An arginine on one strand of the target, a NIPSNAP domain-containing protein, presents its positive charge in a site rich in aromatic rings. A nanobody is modelled against this site, and each step tests one mutation on the working design, the best variant so far. All structures and binding outcomes here are computed, not measured.

Target sequence: MVTCVIHYRVDADKLAEFEQYAKLWISLVNKFGGQHQGYFLPSEGDNNLAIAMFTFASLAKYEEYRNASFADEDCQAAFEYAKQTKCIQSYRRSFMRPVFGE

Starting nanobody: QVQLVESGGGLVQPGGSLRLSCAASGFTFSSNAMTWVRQAPGKGPEWIAVIESNGSTLRTDSTKGRFTISRDNAKNTLYLQMTSLKPEDTALYYCAKEGPGSRGGNLAYRGPGTQVTVSS

Structure prediction before any mutation:
Amino acid sequence: MVTCVIHYRVDADKLAEFEQYAKLWISLVNKFGGQHQGYFLPSEGDNNLAIAMFTFASLAKYEEYRNASFADEDCQAAFEYAKQTKCIQSYRRSFMRPVFGE
Amino acid sequence: QVQLVESGGGLVQPGGSLRLSCAASGFTFSSNAMTWVRQAPGKGPEWIAVIESNGSTLRTDSTKGRFTISRDNAKNTLYLQMTSLKPEDTALYYCAKEGPGSRGGNLAYRGPGTQVTVSS
Repeated sequence: MVTCVIHYRVDADKLAEFEQYAKLWISLVNKFGGQHQGYFLPSEGDNNLAIAMFTFASLAKYEEYRNASFADEDCQAAFEYAKQTKCIQSYRRSFMRPVFGE
Repeated sequence: QVQLVESGGGLVQPGGSLRLSCAASGFTFSSNAMTWVRQAPGKGPEWIAVIESNGSTLRTDSTKGRFTISRDNAKNTLYLQMTSLKPEDTALYYCAKEGPGSRGGNLAYRGPGTQVTVSS
């Protein structure tokens, strides 16, 4: 299993827009065989930090997701929404091995 | 304003090597994740590799160990080193700047591509 962990720098004046973006992507990752583990938005502390985590069974399944998203109208609409709102200033992405409880 | 221009494609025999280059301008190259995507005739786009702004890379299983993505931030240039080329690697290869959202598949900005043909 592999978990994609994303650290976003978000525009603190556009947290509502980022929340809408997050809701779109939770279902889209799941549509393409991923397991979204949630978005985490600022509550107390750093108002520009958001985190997302989603897991695929393998890097090969992540590849299938990326390739499928090129032609998917809902994915393209979500990308356009992020572009139009400019709610995301930057991001860092890491692929990590998840550990779960028993 | 974003410009990406690929080069280095051509005709090569199976088992051969090529190095693709992508000259980038119109954005802060060093702050952006960059990707190579290919498209064979009659097929949809296929991502090859991504390199993060910090130099970390992720490659596909289909090119495992044969293709290496790299970047030179001083020259605003992205590279793809291709080895052990196979006929199924024949495609138009695009350099792309990933758009906002970090989700892959976002080819908001890409070049015209460079053709790689692997044939006897």

Numbering runs sequentially along each chain and follows no antibody scheme.

Is binding to the target enhanced by L107G, in the binder's CDR3 loop?

Prediction: No, it is greatly diminished, and the starting design stays. Binder Leu107 rests against Phe70 on a target helix, whereas the glycine variant cannot be placed reliably. Losing that hydrophobic cover is a plausible cause.

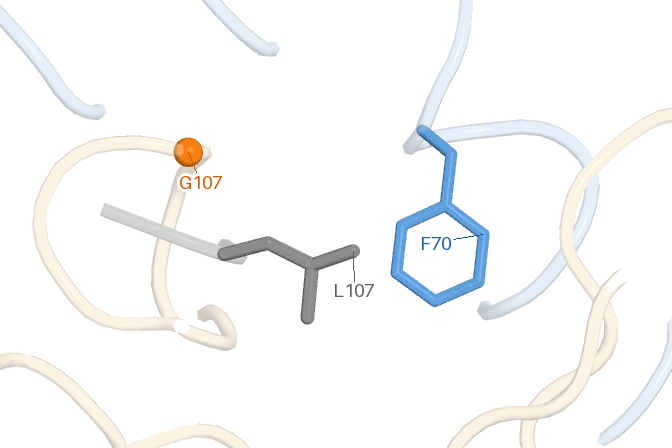
L107G laid onto the earlier design's pose beside target Phe70, with the old residue gray, the new one orange and the target blue. Throughout, dashed lines are the polar contacts of just the one model drawn; the description keeps to bonds found in a majority of the models.

Suppose R103E is introduced into CDR3. What happens to binding?

Prediction: It likely improves, and R103E joins the working design. Binder Arg103 hydrogen-bonds to target Tyr8 and Tyr39 and lies against Trp25, Phe54 and Phe79. Glutamate keeps all these partners except Phe79, reaches Ile6 and takes over a hydrogen bond to Tyr21 from binder Gly101. The backbone of binder Gly105 also gains a bond to target Ser69. Three tyrosine hydroxyls seem well suited to a carboxylate.

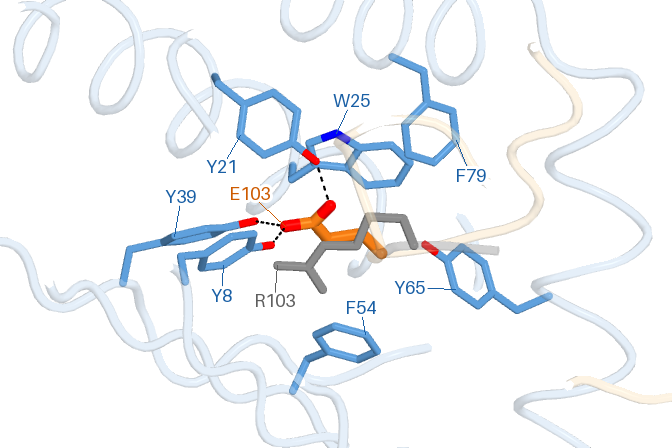
R103E among target Tyr8, Tyr21, Trp25, Tyr39 and Phe54.

Does the CDR3 variant G104D retain, exceed or fall short of the working design's binding?

Prediction: It falls short, so Gly104 stays. The glycine only grazes target Trp25, Tyr65, Arg66, Ser69 and Phe79. Aspartate presses against them all and hydrogen-bonds to Ser69, while binder Gly105 loses its backbone bond to target Gln76. Fitting a charged group into this space may cost more than the new contacts repay.

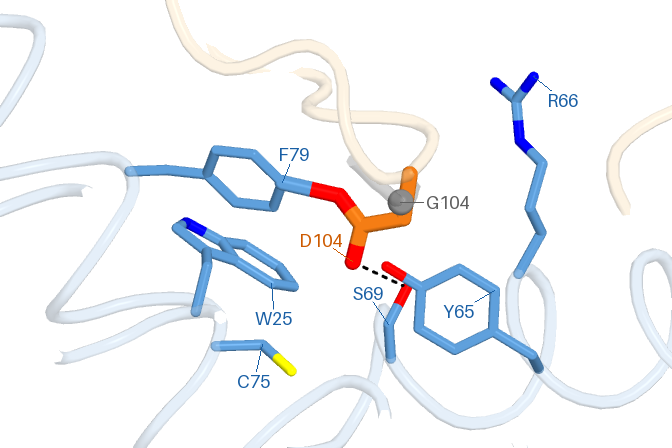
G104D with target Trp25, Tyr65, Arg66, Ser69 and Phe79.

How does Y109F, in CDR3, change the binder's engagement with the target?

Prediction: It leaves engagement about the same, and Tyr109 is kept. Either ring lies against target Lys83, suggesting that the hydroxyl adds little.

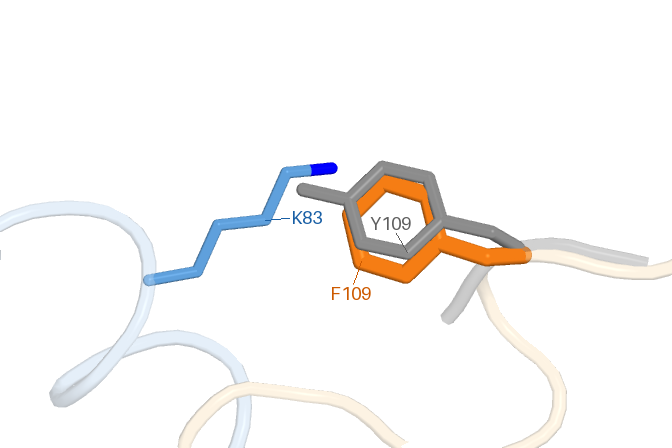
Y109F beside target Lys83.

Does L107M, in CDR3, enhance binding?

Prediction: No, binding is essentially unaltered, so leucine stays. Methionine meets target Phe70 as leucine does, and the ring appears to accept either hydrophobic partner.

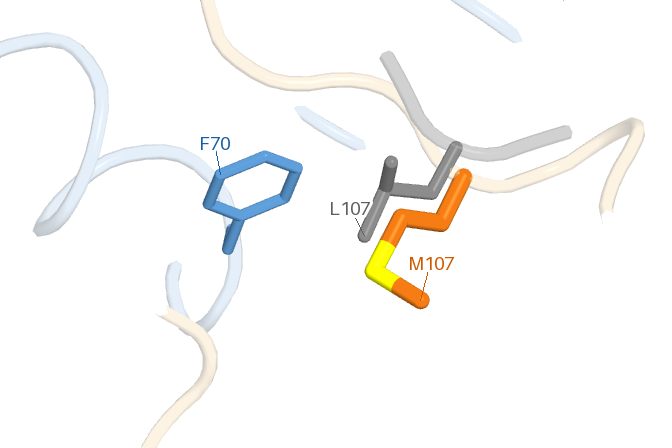
L107M beside target Phe70.

Suppose CDR3 receives E98W. What becomes of binding?

Prediction: It probably weakens sharply, and the mutation is dropped. Binder Glu98 forms salt bridges with target Arg66 and Arg93 and a hydrogen bond with Tyr91. With tryptophan, no dependable arrangement of the complex emerges, perhaps because a bulky neutral ring cannot balance the two arginines.

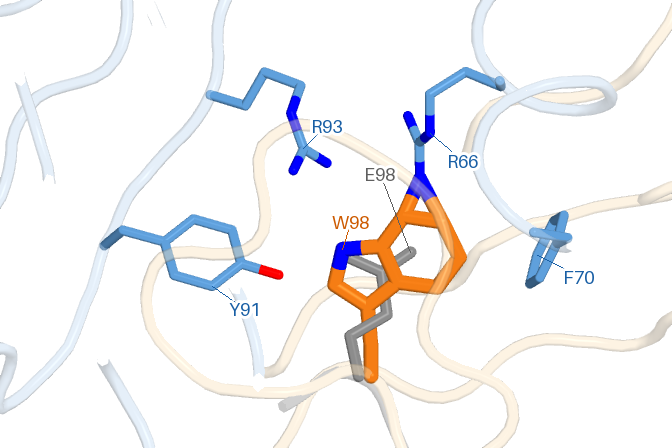
E98W with target Arg66, Phe70, Tyr91 and Arg93.

Does S102A, in CDR3, match, exceed or fall short of the working design's binding?

Prediction: It exceeds it and is carried forward. Binder Ser102 touches target Tyr91 and bonds through its backbone to Arg93. Alanine preserves both interactions, settles against target Ile6 and Arg93, and adds a backbone bond to Tyr8, which binder Glu103 now also leans on. Shedding the hydroxyl may let the loop sit more comfortably against the strands.

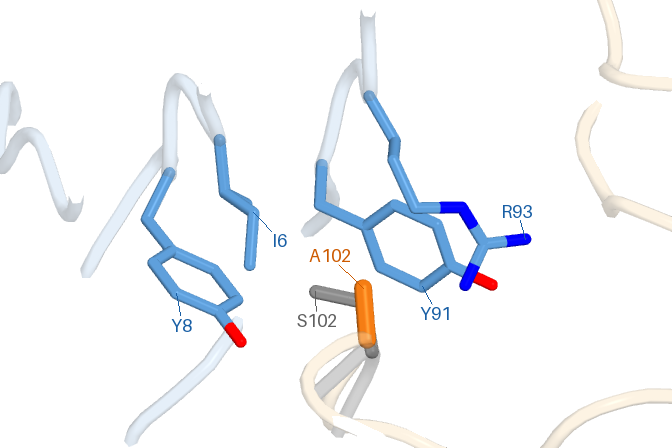
S102A with target Ile6, Tyr8, Tyr91 and Arg93.

How does E98Y, in CDR3, alter engagement?

Prediction: It weakens engagement greatly, so Glu98 remains. The salt bridges to target Arg66 and Arg93 and the bond to Tyr91 give way to a glancing contact with Arg66. Binder Trp47 also loses its packing against target Tyr62 and Arg66. As with tryptophan, lost charge and added bulk could both contribute.

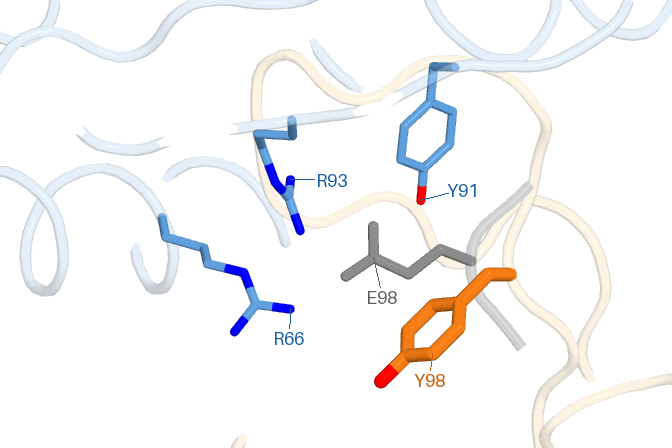
E98Y with target Arg66, Tyr91 and Arg93.

Is binding enhanced by the CDR3 mutation L107V?

Prediction: No, it is much the same, and the working design is unchanged. Valine, though shorter than leucine, still reaches target Phe70. Binder Pro100 loses contact with target Ala82, and binder Tyr109 with target Lys83, at little apparent cost.

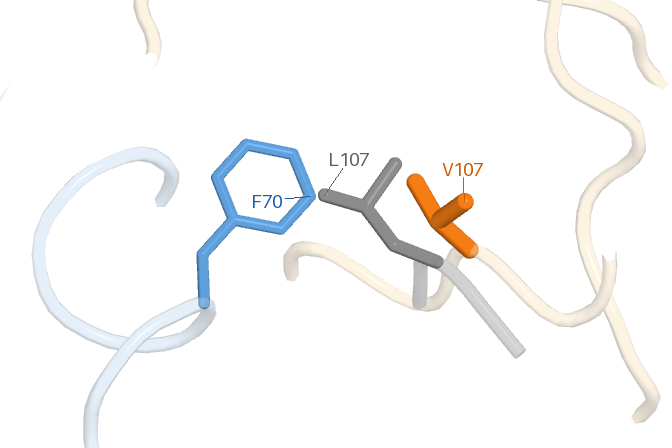
L107V beside target Phe70.

Suppose E103I is made in CDR3. How does binding respond?

Prediction: It probably weakens, so Glu103 stays. Isoleucine keeps the packing against target Ile6, Trp25 and Phe54 and adds Val29, but cannot make glutamate's hydrogen bonds to Tyr8, Tyr21 and Tyr39. Hydrophobic contact alone seems a poor substitute for satisfying those hydroxyls.

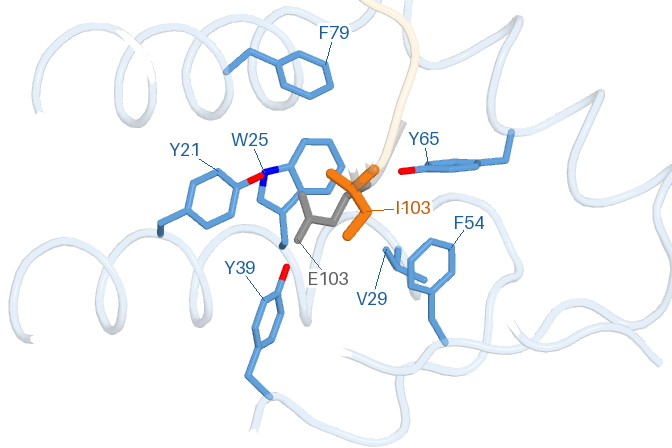
E103I among target Tyr21, Trp25, Val29, Tyr39 and Phe54.

Does A33M, in CDR1, retain, exceed or fall short of the working design's binding?

Prediction: It falls far short and is set aside. Binder Ala33 touches target Tyr91, and methionine extends to Arg93 as well. Binder Gly99 and Gly101 gain backbone bonds to target Tyr91, but the salt bridge from binder Glu52 to target Arg93 disappears, as does the bond from binder Ala102 to target Tyr8. The longer side chain may crowd the arginine away from its partner.

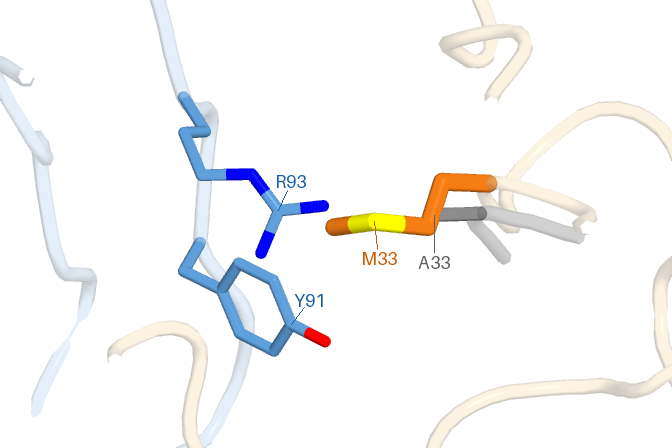
A33M beside target Tyr91 and Arg93.

What does G99S, in CDR3, do to engagement?

Prediction: It strengthens engagement and enters the working design. Serine, like glycine, only brushes target Tyr91, so its own contacts do not explain the gain. Elsewhere, binder Val37 and Pro45 pick up target Phe70 and Ala71 respectively, while binder Trp47 and Thr60 let go of target Tyr62 and Glu63.

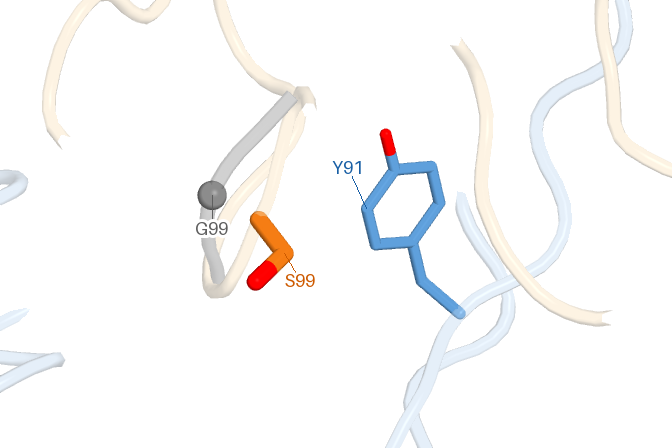
G99S beside target Tyr91.

Is binding enhanced by A102G, in CDR3?

Prediction: Yes, it is enhanced, and glycine is adopted. Alanine's packing against target Ile6, Tyr91 and Arg93 and its bond to Tyr8 vanish, leaving the backbone bond to Arg93. However, binder Trp47 and Thr60 regain target Tyr62 and Glu63, and binder Ser99 meets target Phe79. The trend from serine through alanine to glycine suggests that a smaller residue here helps the rest of the binder settle.

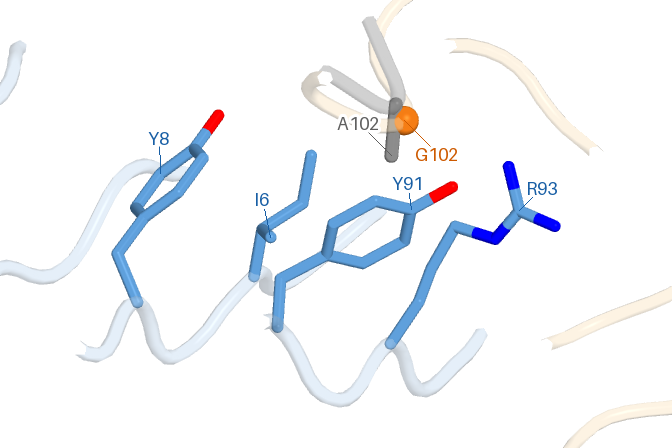
A102G with target Ile6, Tyr8, Tyr91 and Arg93.

Suppose E98D is introduced into CDR3. What happens to binding?

Prediction: It probably weakens, and glutamate is kept. Aspartate still forms salt bridges with target Arg66 and Arg93 and adds a backbone bond to Tyr91, so the contacts offer no clear explanation. Its shorter side chain may reach the arginines with poorer geometry.

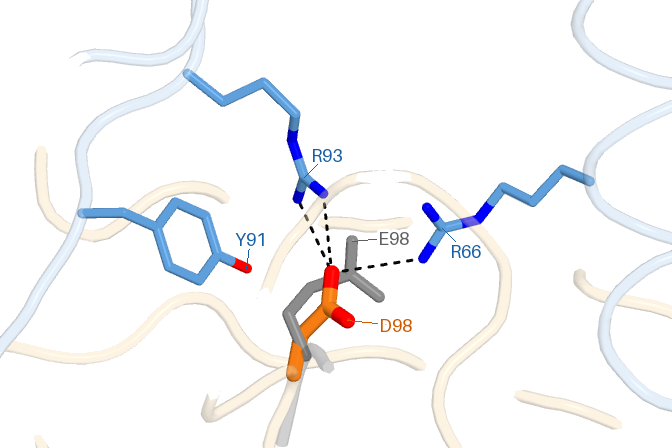
E98D with target Arg66, Tyr91 and Arg93.

With CDR3 as it now stands, does L107G retain, exceed or fall short of the working design's binding?

Prediction: It falls short, so Leu107 remains. Leucine's packing against target Phe70 is replaced by a hydrogen bond between the two backbones. Binder Trp47 also loses that ring, although binder Arg110 comes into contact with it, and binder Gly105 and Asn106 lose their bonds to target Gln76. A hydrophobic side chain again appears to matter here.

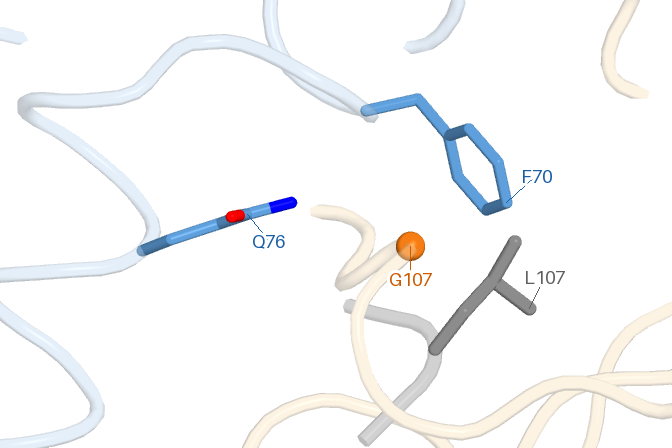
L107G with target Phe70 and Gln76.

How does E52V, in CDR2, change engagement?

Prediction: It weakens engagement severely and is not kept. Binder Glu52 lies against target Arg93 and forms a salt bridge with it, while the valine variant yields no trustworthy pose. Valine cannot pair with the charge, and the loss of the same bridge with A33M also hints at its importance.

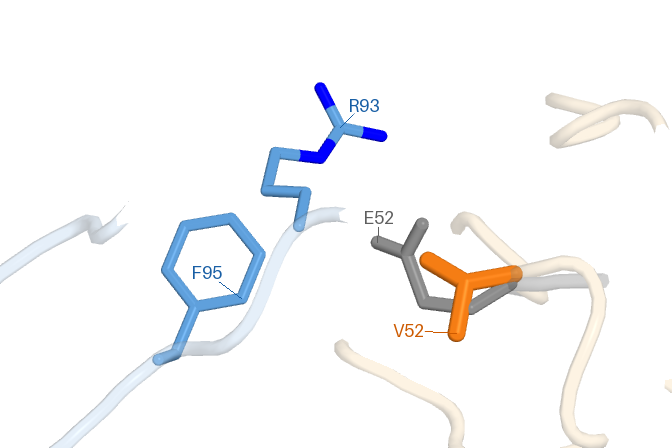
E52V laid onto the earlier design's pose, with target Arg93 and Phe95.

Does N106D, in CDR3, enhance binding?

Prediction: No, binding is essentially unaltered, and Asn106 stays. Both residues lean on target Phe79. Aspartate trades a hydrogen bond to target Gln76 for a salt bridge with Lys83, and binder Gly105 also loses its bond to Gln76. Gain and loss may roughly cancel.

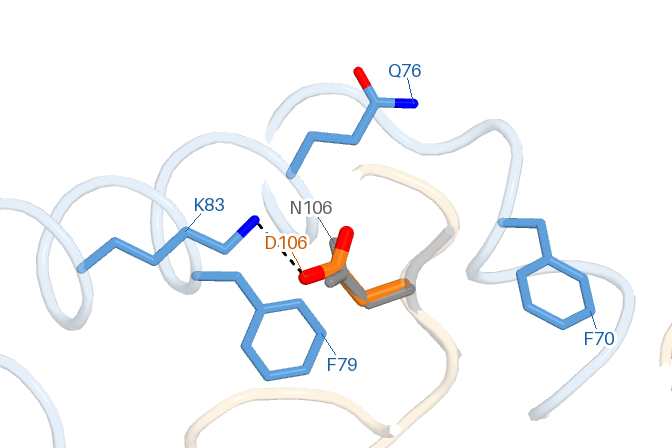
N106D with target Gln76, Phe79 and Lys83.

The best design overall carries G99S, S102G (by way of alanine) and R103E. It is predicted to bind far better than the start, and its interface is modelled with confidence.

Final nanobody: QVQLVESGGGLVQPGGSLRLSCAASGFTFSSNAMTWVRQAPGKGPEWIAVIESNGSTLRTDSTKGRFTISRDNAKNTLYLQMTSLKPEDTALYYCAKESPGGEGGNLAYRGPGTQVTVSS

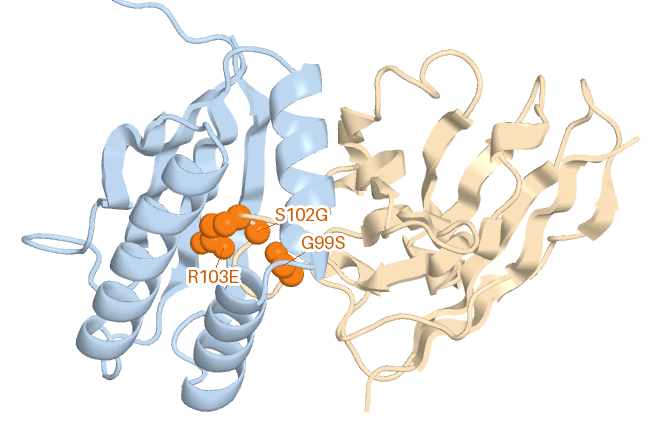
The whole final complex, with the target pale blue, the binder pale orange and the side chains that differ from the start as orange spheres.

Against this target, the predictions favor three well-placed glutamates on the binder. Glu52 pairs with target Arg93, Glu98 spans target Arg66 and Arg93, and Glu103 accepts hydrogen bonds from target Tyr8, Tyr21 and Tyr39. They also favor a hydrophobic side chain at binder position 107, whether leucine, methionine or valine, covering target Phe70 alongside framework residues Val37, Pro45 and Trp47.

Around these anchors, small binder residues fare best among those tried: alanine at 33, serine at 99, and glycine at 102 and 104. Position 106 tolerates aspartate, and 109 tolerates phenylalanine. The predictions argue against aromatic rings or a shorter acid at 98, against replacing the acids at 52 and 103 with hydrophobic residues, and against stripping the side chain from 107. They also discourage enlarging 33 or 104, even when doing so adds contacts.